The chemical problem at this site is that acidic side chains, which are costly to pull out of water, share a stretch of loop and helix with aromatic rings and prolines that favor nonpolar company. A binder has to accommodate both. The target was a PRC-barrel domain-containing protein from Algoriphagus, and the binder was a nanobody.

Target sequence: MNTDYHFPISSSTTCHCTIKTARDEKVGKIKDLMIDTETGEVVYAVLAIDEGFLNMGTKLLALPWQAFHFHTQQHDVIIVNVDKEKLEKAPGFDEDNWPSGPQHEFIDDIHTYYGFERRLIKA

Starting nanobody: QVQLQESGGGLVQAGGSLRLSCAASGSTFDIKTAGWYRQAPGKQREFVAISSNFYILYAGSVKGRFTISRDNAKNTVYLQMNSLEPEDTAVYYCNVRQDGDKYWGQGTQVTVSA

Here is the predicted structure of the unmutated complex.
Amino acid sequence: MNTDYHFPISSSTTCHCTIKTARDEKVGKIKDLMIDTETGEVVYAVLAIDEGFLNMGTKLLALPWQAFHFHTQQHDVIIVNVDKEKLEKAPGFDEDNWPSGPQHEFIDDIHTYYGFERRLIKA
Amino acid sequence: QVQLQESGGGLVQAGGSLRLSCAASGSTFDIKTAGWYRQAPGKQREFVAISSNFYILYAGSVKGRFTISRDNAKNTVYLQMNSLEPEDTAVYYCNVRQDGDKYWGQGTQVTVSA
Repeated sequence: MNTDYHFPISSSTTCHCTIKTARDEKVGKIKDLMIDTETGEVVYAVLAIDEGFLNMGTKLLALPWQAFHFHTQQHDVIIVNVDKEKLEKAPGFDEDNWPSGPQHEFIDDIHTYYGFERRLIKA
Repeated sequence: QVQLQESGGGLVQAGGSLRLSCAASGSTFDIKTAGWYRQAPGKQREFVAISSNFYILYAGSVKGRFTISRDNAKNTVYLQMNSLEPEDTAVYYCNVRQDGDKYWGQGTQVTVSA
């Protein structure tokens, strides 16, 4: 009945995909995947925004992995299920100012913004 | 208990600047994470900026124009707002986090005229 889209993909392939909104608007590309060192799960992706997509100079956004969905027919496209207005207001950072340290509070902030449940990182 | 007092809001013409301050009072403590949010009439509160010892985040709409900073010796958080636009008109709220608790100020009005 259900076709399941669970499949392995390399991080290199993921970062070469074109990121689009559900409205087919080109957003940019995933620059990096942030992986939980204990579980091996992707906690969030760093999205590099193409010049001209947003009006402001925010270049990097951190989004929970749950916000991304692979396109079922276009194998080089990943859909970010966040509209343009929400991305314009989203928390972002510069190339030379990446989050550091344990990042628990940072991860909570980005998950809260996008409306996803926080995953437990440390016990 | 932490009490927050925002100041620095007001009326300014487009292209102008304002500096918001948020002074925390109560027992001595280090501000771990502080931020600014804003709410325009009829809209949901939206994120503006957050500063912690480990990261600084800005909403894309204010990046390059607004700068968050902290002076932990004074328990004060600042928001320097440059190149203001009418769309920045809102009540600005300070938020401070300490020991798992979140504290909010009462807000300061910023009005940007064309």

All structures and outcomes here were computed, and none was measured in a lab. Numbering is sequential along each chain, with no antibody scheme. Each design mutated the parent, meaning the best binder up to that point.

## Design 1: F54D

F54D replaced an aromatic ring in the binder's CDR2 with a carboxylate. The starting nanobody had no reliable placement on the target, so F54 had no known partners. The mutation produced essentially no net change in predicted binding. The placement stayed uncertain, and the parent was kept.

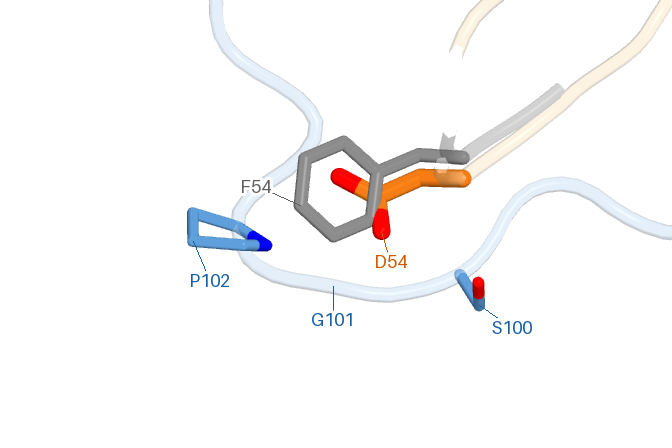
F54D near target S100, G101 and P102, with the old side chain gray, the new one orange and target residues blue. In every panel, a dashed line is a polar contact in that particular model; some don't hold up in repeat predictions, and the text doesn't count them.

## Design 2: K32R

K32R kept a positive charge in CDR1, where the lysine had no assignable contacts. Predicted binding worsened. This variant could not be placed reliably either, leaving no structural explanation, and it was dropped.

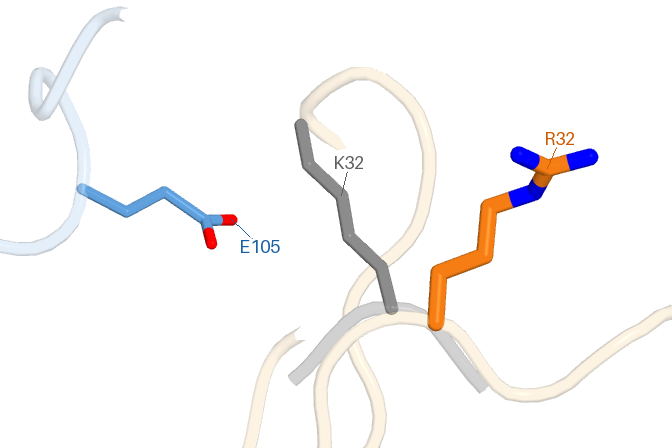
K32R with target E105.

## Design 3: L57S

L57S swapped a CDR2 leucine, its partners still unknown, for a small polar residue. What came out was a decline in predicted binding. Lost hydrophobic surface may have been responsible, but the pose remained too uncertain to tell. L57 stayed.

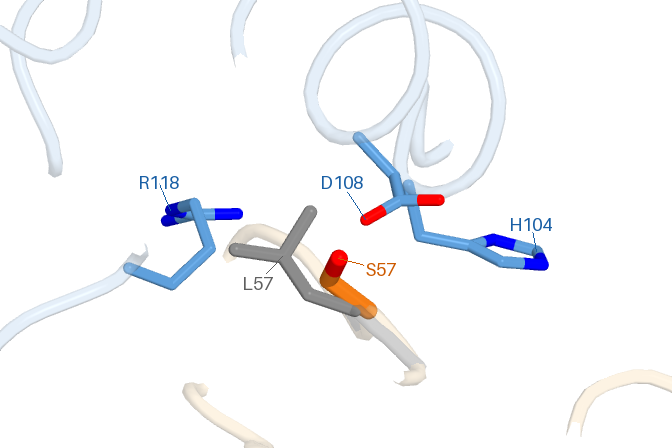
L57S, with the old binder laid onto the new pose, and target H104, D108 and R118.

## Design 4: K32Y

K32Y exchanged the same unplaced CDR1 lysine for a neutral aromatic. The prediction made this an affinity-reducing change, again without a dependable pose. Lysine had beaten both replacements for no visible reason and was retained.

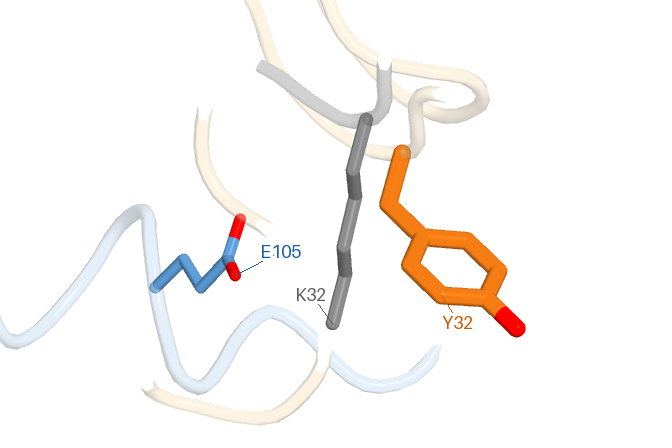
K32Y with target E105.

## Design 5: Q98D

Q98D put a negative charge into CDR3, replacing a glutamine with no established contacts. The variant was predicted to be a better binder than the parent. The nanobody now had an interpretable pose, yet D98 made no consistent contact with the target. Its effect may have been indirect, perhaps through the shape of CDR3. This became the parent.

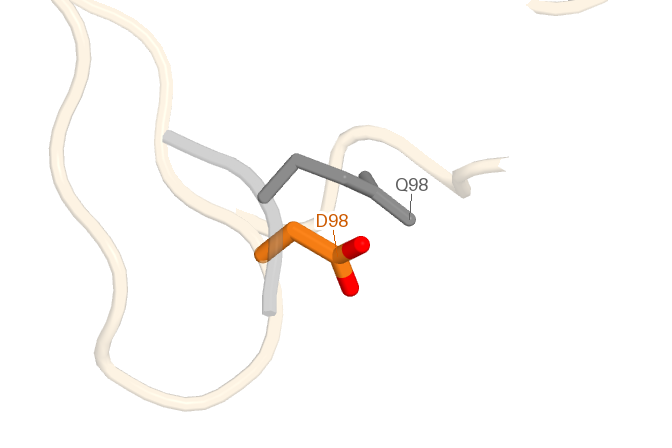
Q98D, with no target residue close enough to be drawn.

## Design 6: A59S

A59S added a hydroxyl at the end of CDR2, where the alanine rested against target K89. It produced a gain in predicted binding. S59 kept that contact and hydrogen-bonded to the K89 backbone, while binder R97 gained packing against target E105. Serine probably suited the spot because it could reach a backbone polar group with little extra bulk. The parent now carried Q98D/A59S.

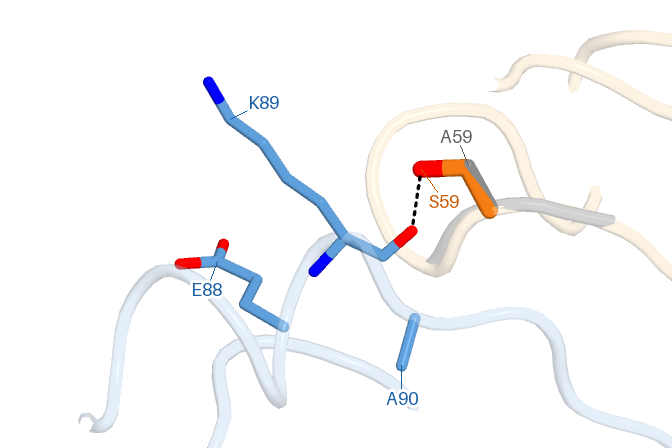
A59S with target E88, K89 and A90.

## Design 7: F54N

F54N put a small amide in place of a ring that now lay against target S100, G101 and P102. The backbone of F54 also made two hydrogen bonds with S100, one of them to the target's main chain.

Predicted binding roughly held. N54 kept the main-chain pairing, touched S100 and hydrogen-bonded to it through its side chain. The G101 and P102 contacts disappeared, as did the packing of binder R97 on target E105. The ring seemed dispensable as long as S100 stayed engaged, but the parent was not replaced.

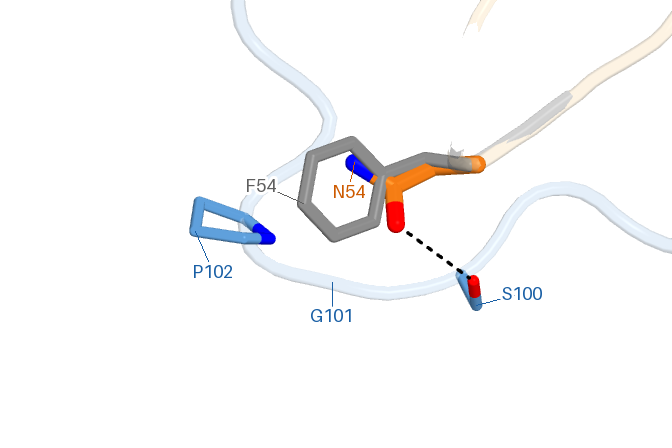
F54N with target S100, G101 and P102.

## Design 8: F54I

F54I offered an aliphatic side chain where the ring met target S100, G101 and P102. The result was a steep decline in predicted binding, and the pose became unreliable. Hydrophobicity was evidently not enough. Unlike phenylalanine, asparagine and aspartate, isoleucine branches at the beta carbon, which may have disturbed the backbone geometry needed to pair with S100. F54 stayed.

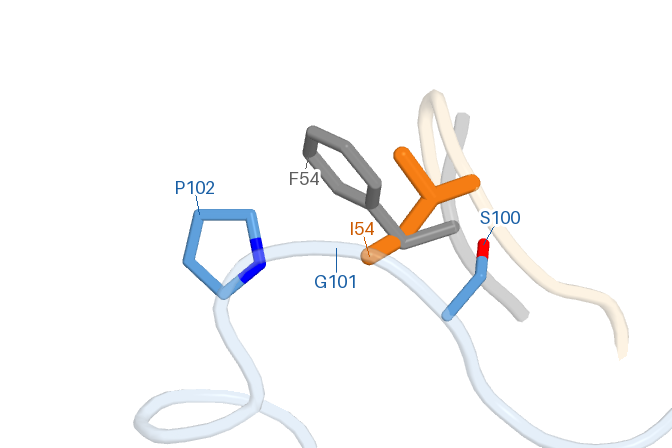
F54I, laid onto the earlier design's pose, with target S100, G101 and P102.

## Design 9: Y55N

Y55N shortened a CDR2 residue that lay against target P99, E105 and F106 and hydrogen-bonded to D109. In the prediction, this was a strongly affinity-reducing change, and no trustworthy pose remained. Asparagine can form hydrogen bonds, but it probably could neither cover the proline and phenylalanine nor reach D109. The mutation was discarded.

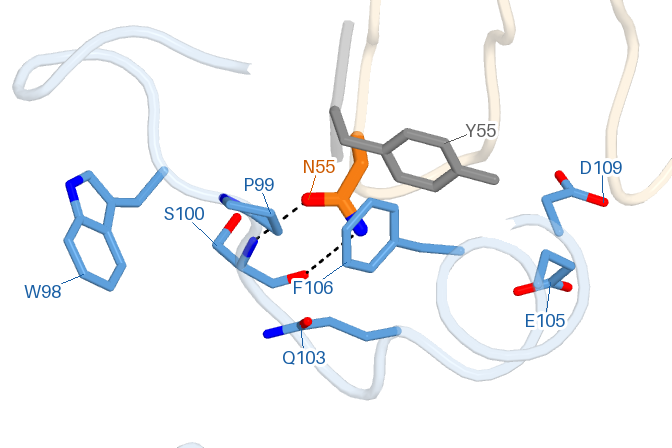
Y55N with target residues including P99, E105, F106 and D109.

## Design 10: I50K

I50K placed a positive charge where a CDR2 isoleucine touched target D109. The variant was predicted to be a far worse binder than the parent and lost its defined placement. A nearby acid did not guarantee a useful salt bridge. Lysine may have been too buried, or unable to support the neighboring binder residues as isoleucine did. I50 was kept.

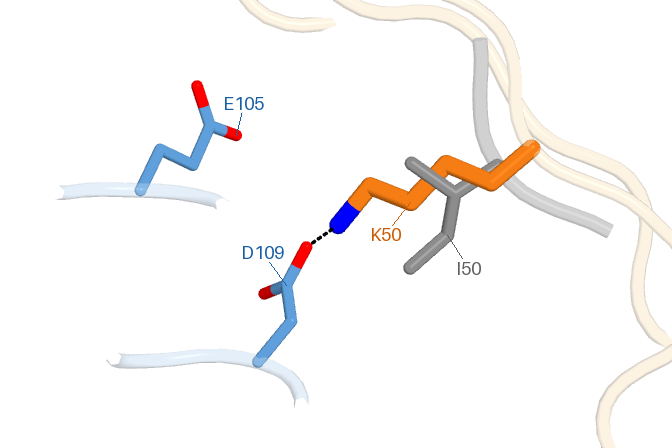
I50K with target E105 and D109.

## Design 11: L57I

L57I moved a single methyl branch in the residue nestled against target P91, F93 and F106. It produced a large loss in predicted binding, with no reliable pose left. Together with the earlier serine result, this suggested that the hydrophobic patch needed leucine's shape as well as its nonpolar bulk. The parent stood.

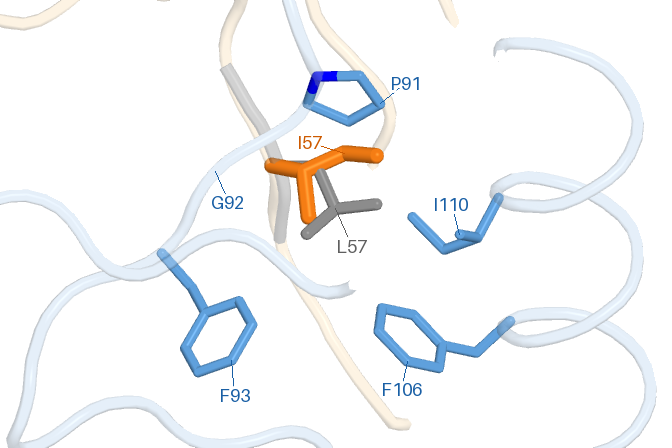
L57I, laid onto the earlier design's pose, with target residues including P91, F93 and F106.

## Design 12: Y55R

Y55R put a long cation in place of the tyrosine bridging target P99, E105, F106 and D109. Predicted binding worsened sharply, and the placement became uncertain. Arginine could in principle have paired with either acid, but like asparagine it lacked an aromatic ring to lay against P99 and F106. That was the likely common problem, and Y55 remained.

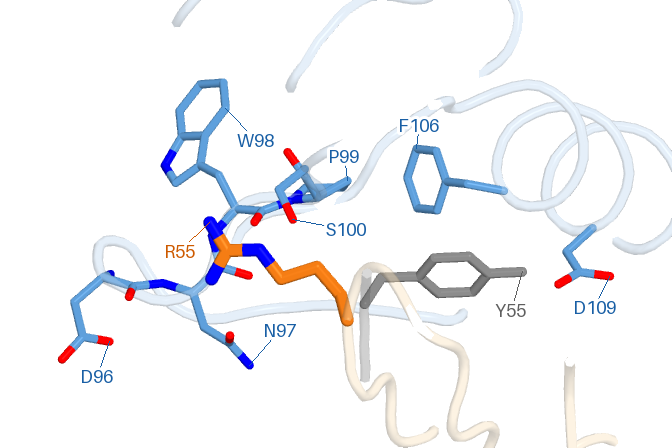
Y55R, laid onto the earlier design's pose, with target residues including P99, F106 and D109.

## Design 13: T33S

T33S removed a methyl from a CDR1 threonine that both touched and hydrogen-bonded to target E105. What followed was a decline in predicted binding. S33 had no persistent target contact, and binder R97 lost its packing and salt bridge with E105. The methyl may have oriented the hydroxyl, helping hold the glutamate where R97 could reach it. Threonine was retained.

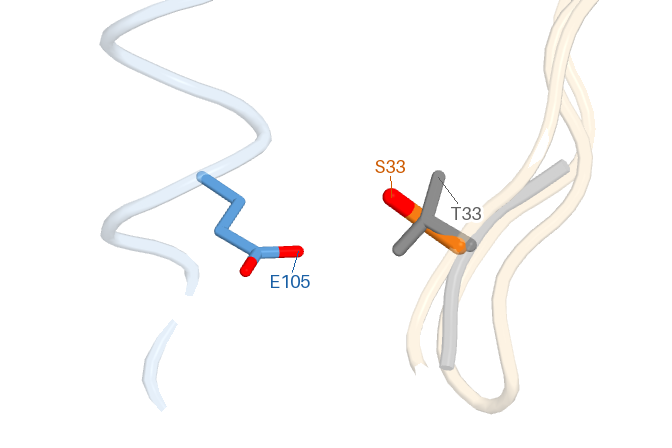
T33S with target E105.

## Design 14: R97Y

R97Y replaced the CDR3 arginine that leaned on target E105 and formed salt bridges with both E105 and D109. The change was predicted to be strongly affinity-reducing, and the pose was no longer credible. A neutral tyrosine presumably could not compensate two neighboring carboxylates as the guanidinium had. R97 stayed.

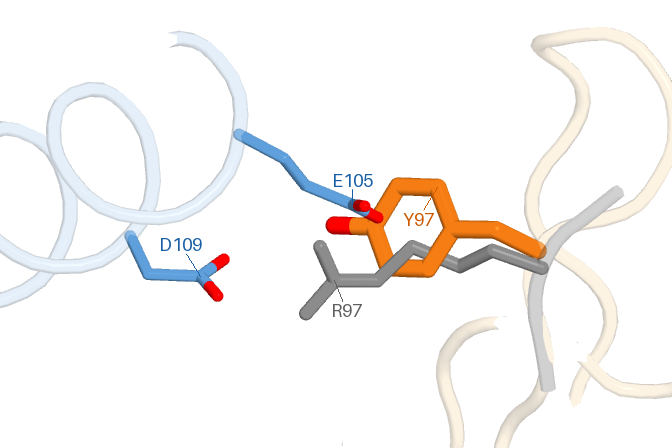
R97Y, laid onto the earlier design's pose, with target E105 and D109.

## Design 15: T33D

T33D substituted a carboxylate for the threonine that hydrogen-bonded to target E105. This variant was predicted to be a much worse binder than the parent and could not be placed reliably. Aspartate removed the hydrogen-bond donor and probably repelled E105, which would explain why it fared worse than serine. It was not carried forward.

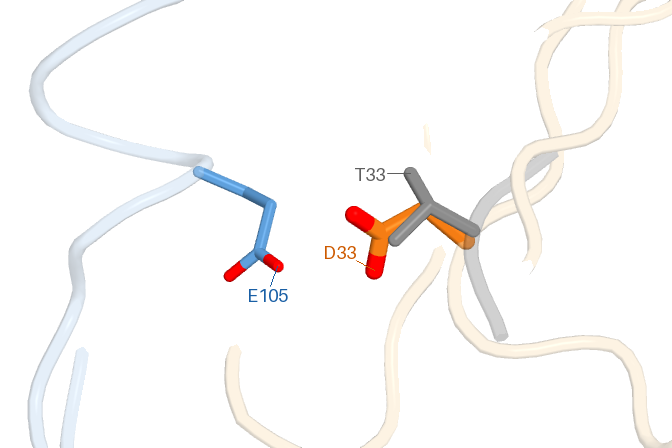
T33D with target E105.

## Design 16: I56L

I56L shifted the branch point of a CDR2 side chain that only grazed target G92, F93 and N97. It produced a gain in predicted binding and was kept. L56 brushed the same three residues just as lightly, and binder R97 lost its packing on target E105 while keeping both salt bridges. The contacts did not explain the gain, though leucine may have better suited the local backbone.

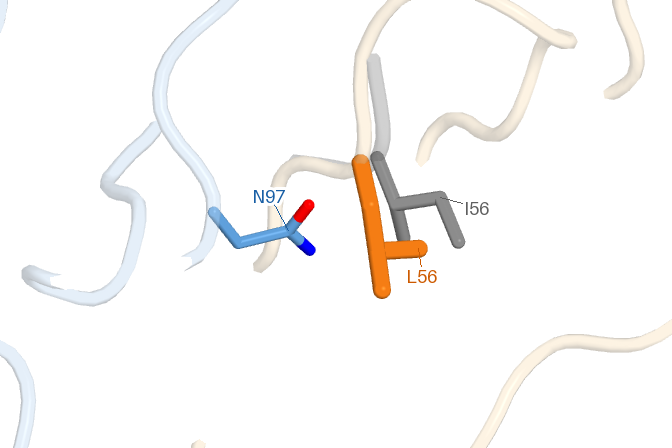
I56L with target N97.

## What this target wants

The best design overall was I56L/A59S/Q98D. It was predicted to bind far better than the starting nanobody, although its modelled interface was only moderately confident.

Final sequence: QVQLQESGGGLVQAGGSLRLSCAASGSTFDIKTAGWYRQAPGKQREFVAISSNFYLLYSGSVKGRFTISRDNAKNTVYLQMNSLEPEDTAVYYCNVRDDGDKYWGQGTQVTVSA

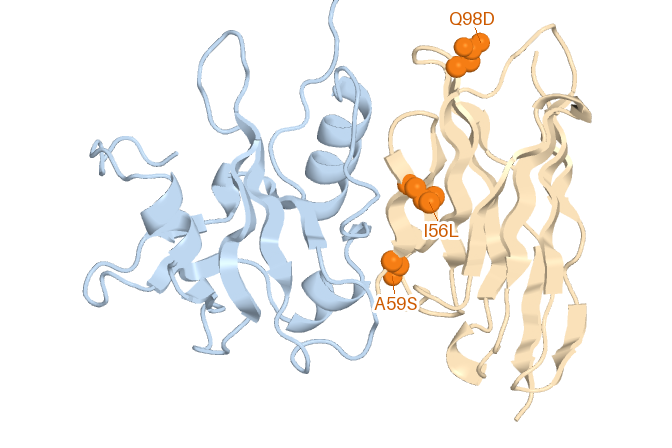
The final complex, with the target pale blue, the binder pale orange and the side chains that differ from the start as orange spheres.

The predictions favored an interface centered on CDR2, with binder L57 against target P91, F93 and F106, and binder Y55 covering P99 and F106 while bonding to D109. The target's E105 and D109 were served by an arginine at binder position 97, with threonine at 33 bonding to E105 and isoleucine at 50 beside D109. Position 54 took phenylalanine or asparagine, both preserving the backbone bond to target S100. A small hydroxyl at 59 engaged the target's K89 backbone, while leucine at 56 and aspartate at 98 were favored for less evident reasons.

Several other modelled contacts were never tested by mutation. Binder Y58 and G60 paired backbones with target G92 and E88, respectively, and binder F47 touched target P91. Binder E46 and K63 formed salt bridges with target K89 and D94.

The predictions argued against isoleucine at binder positions 54 and 57, shrinking 33 or 57 to serine, and removing the ring at 55 or the charge at 97. They also disfavored an acid facing target E105, and adding cations at 50 or 55 merely because target acids were close.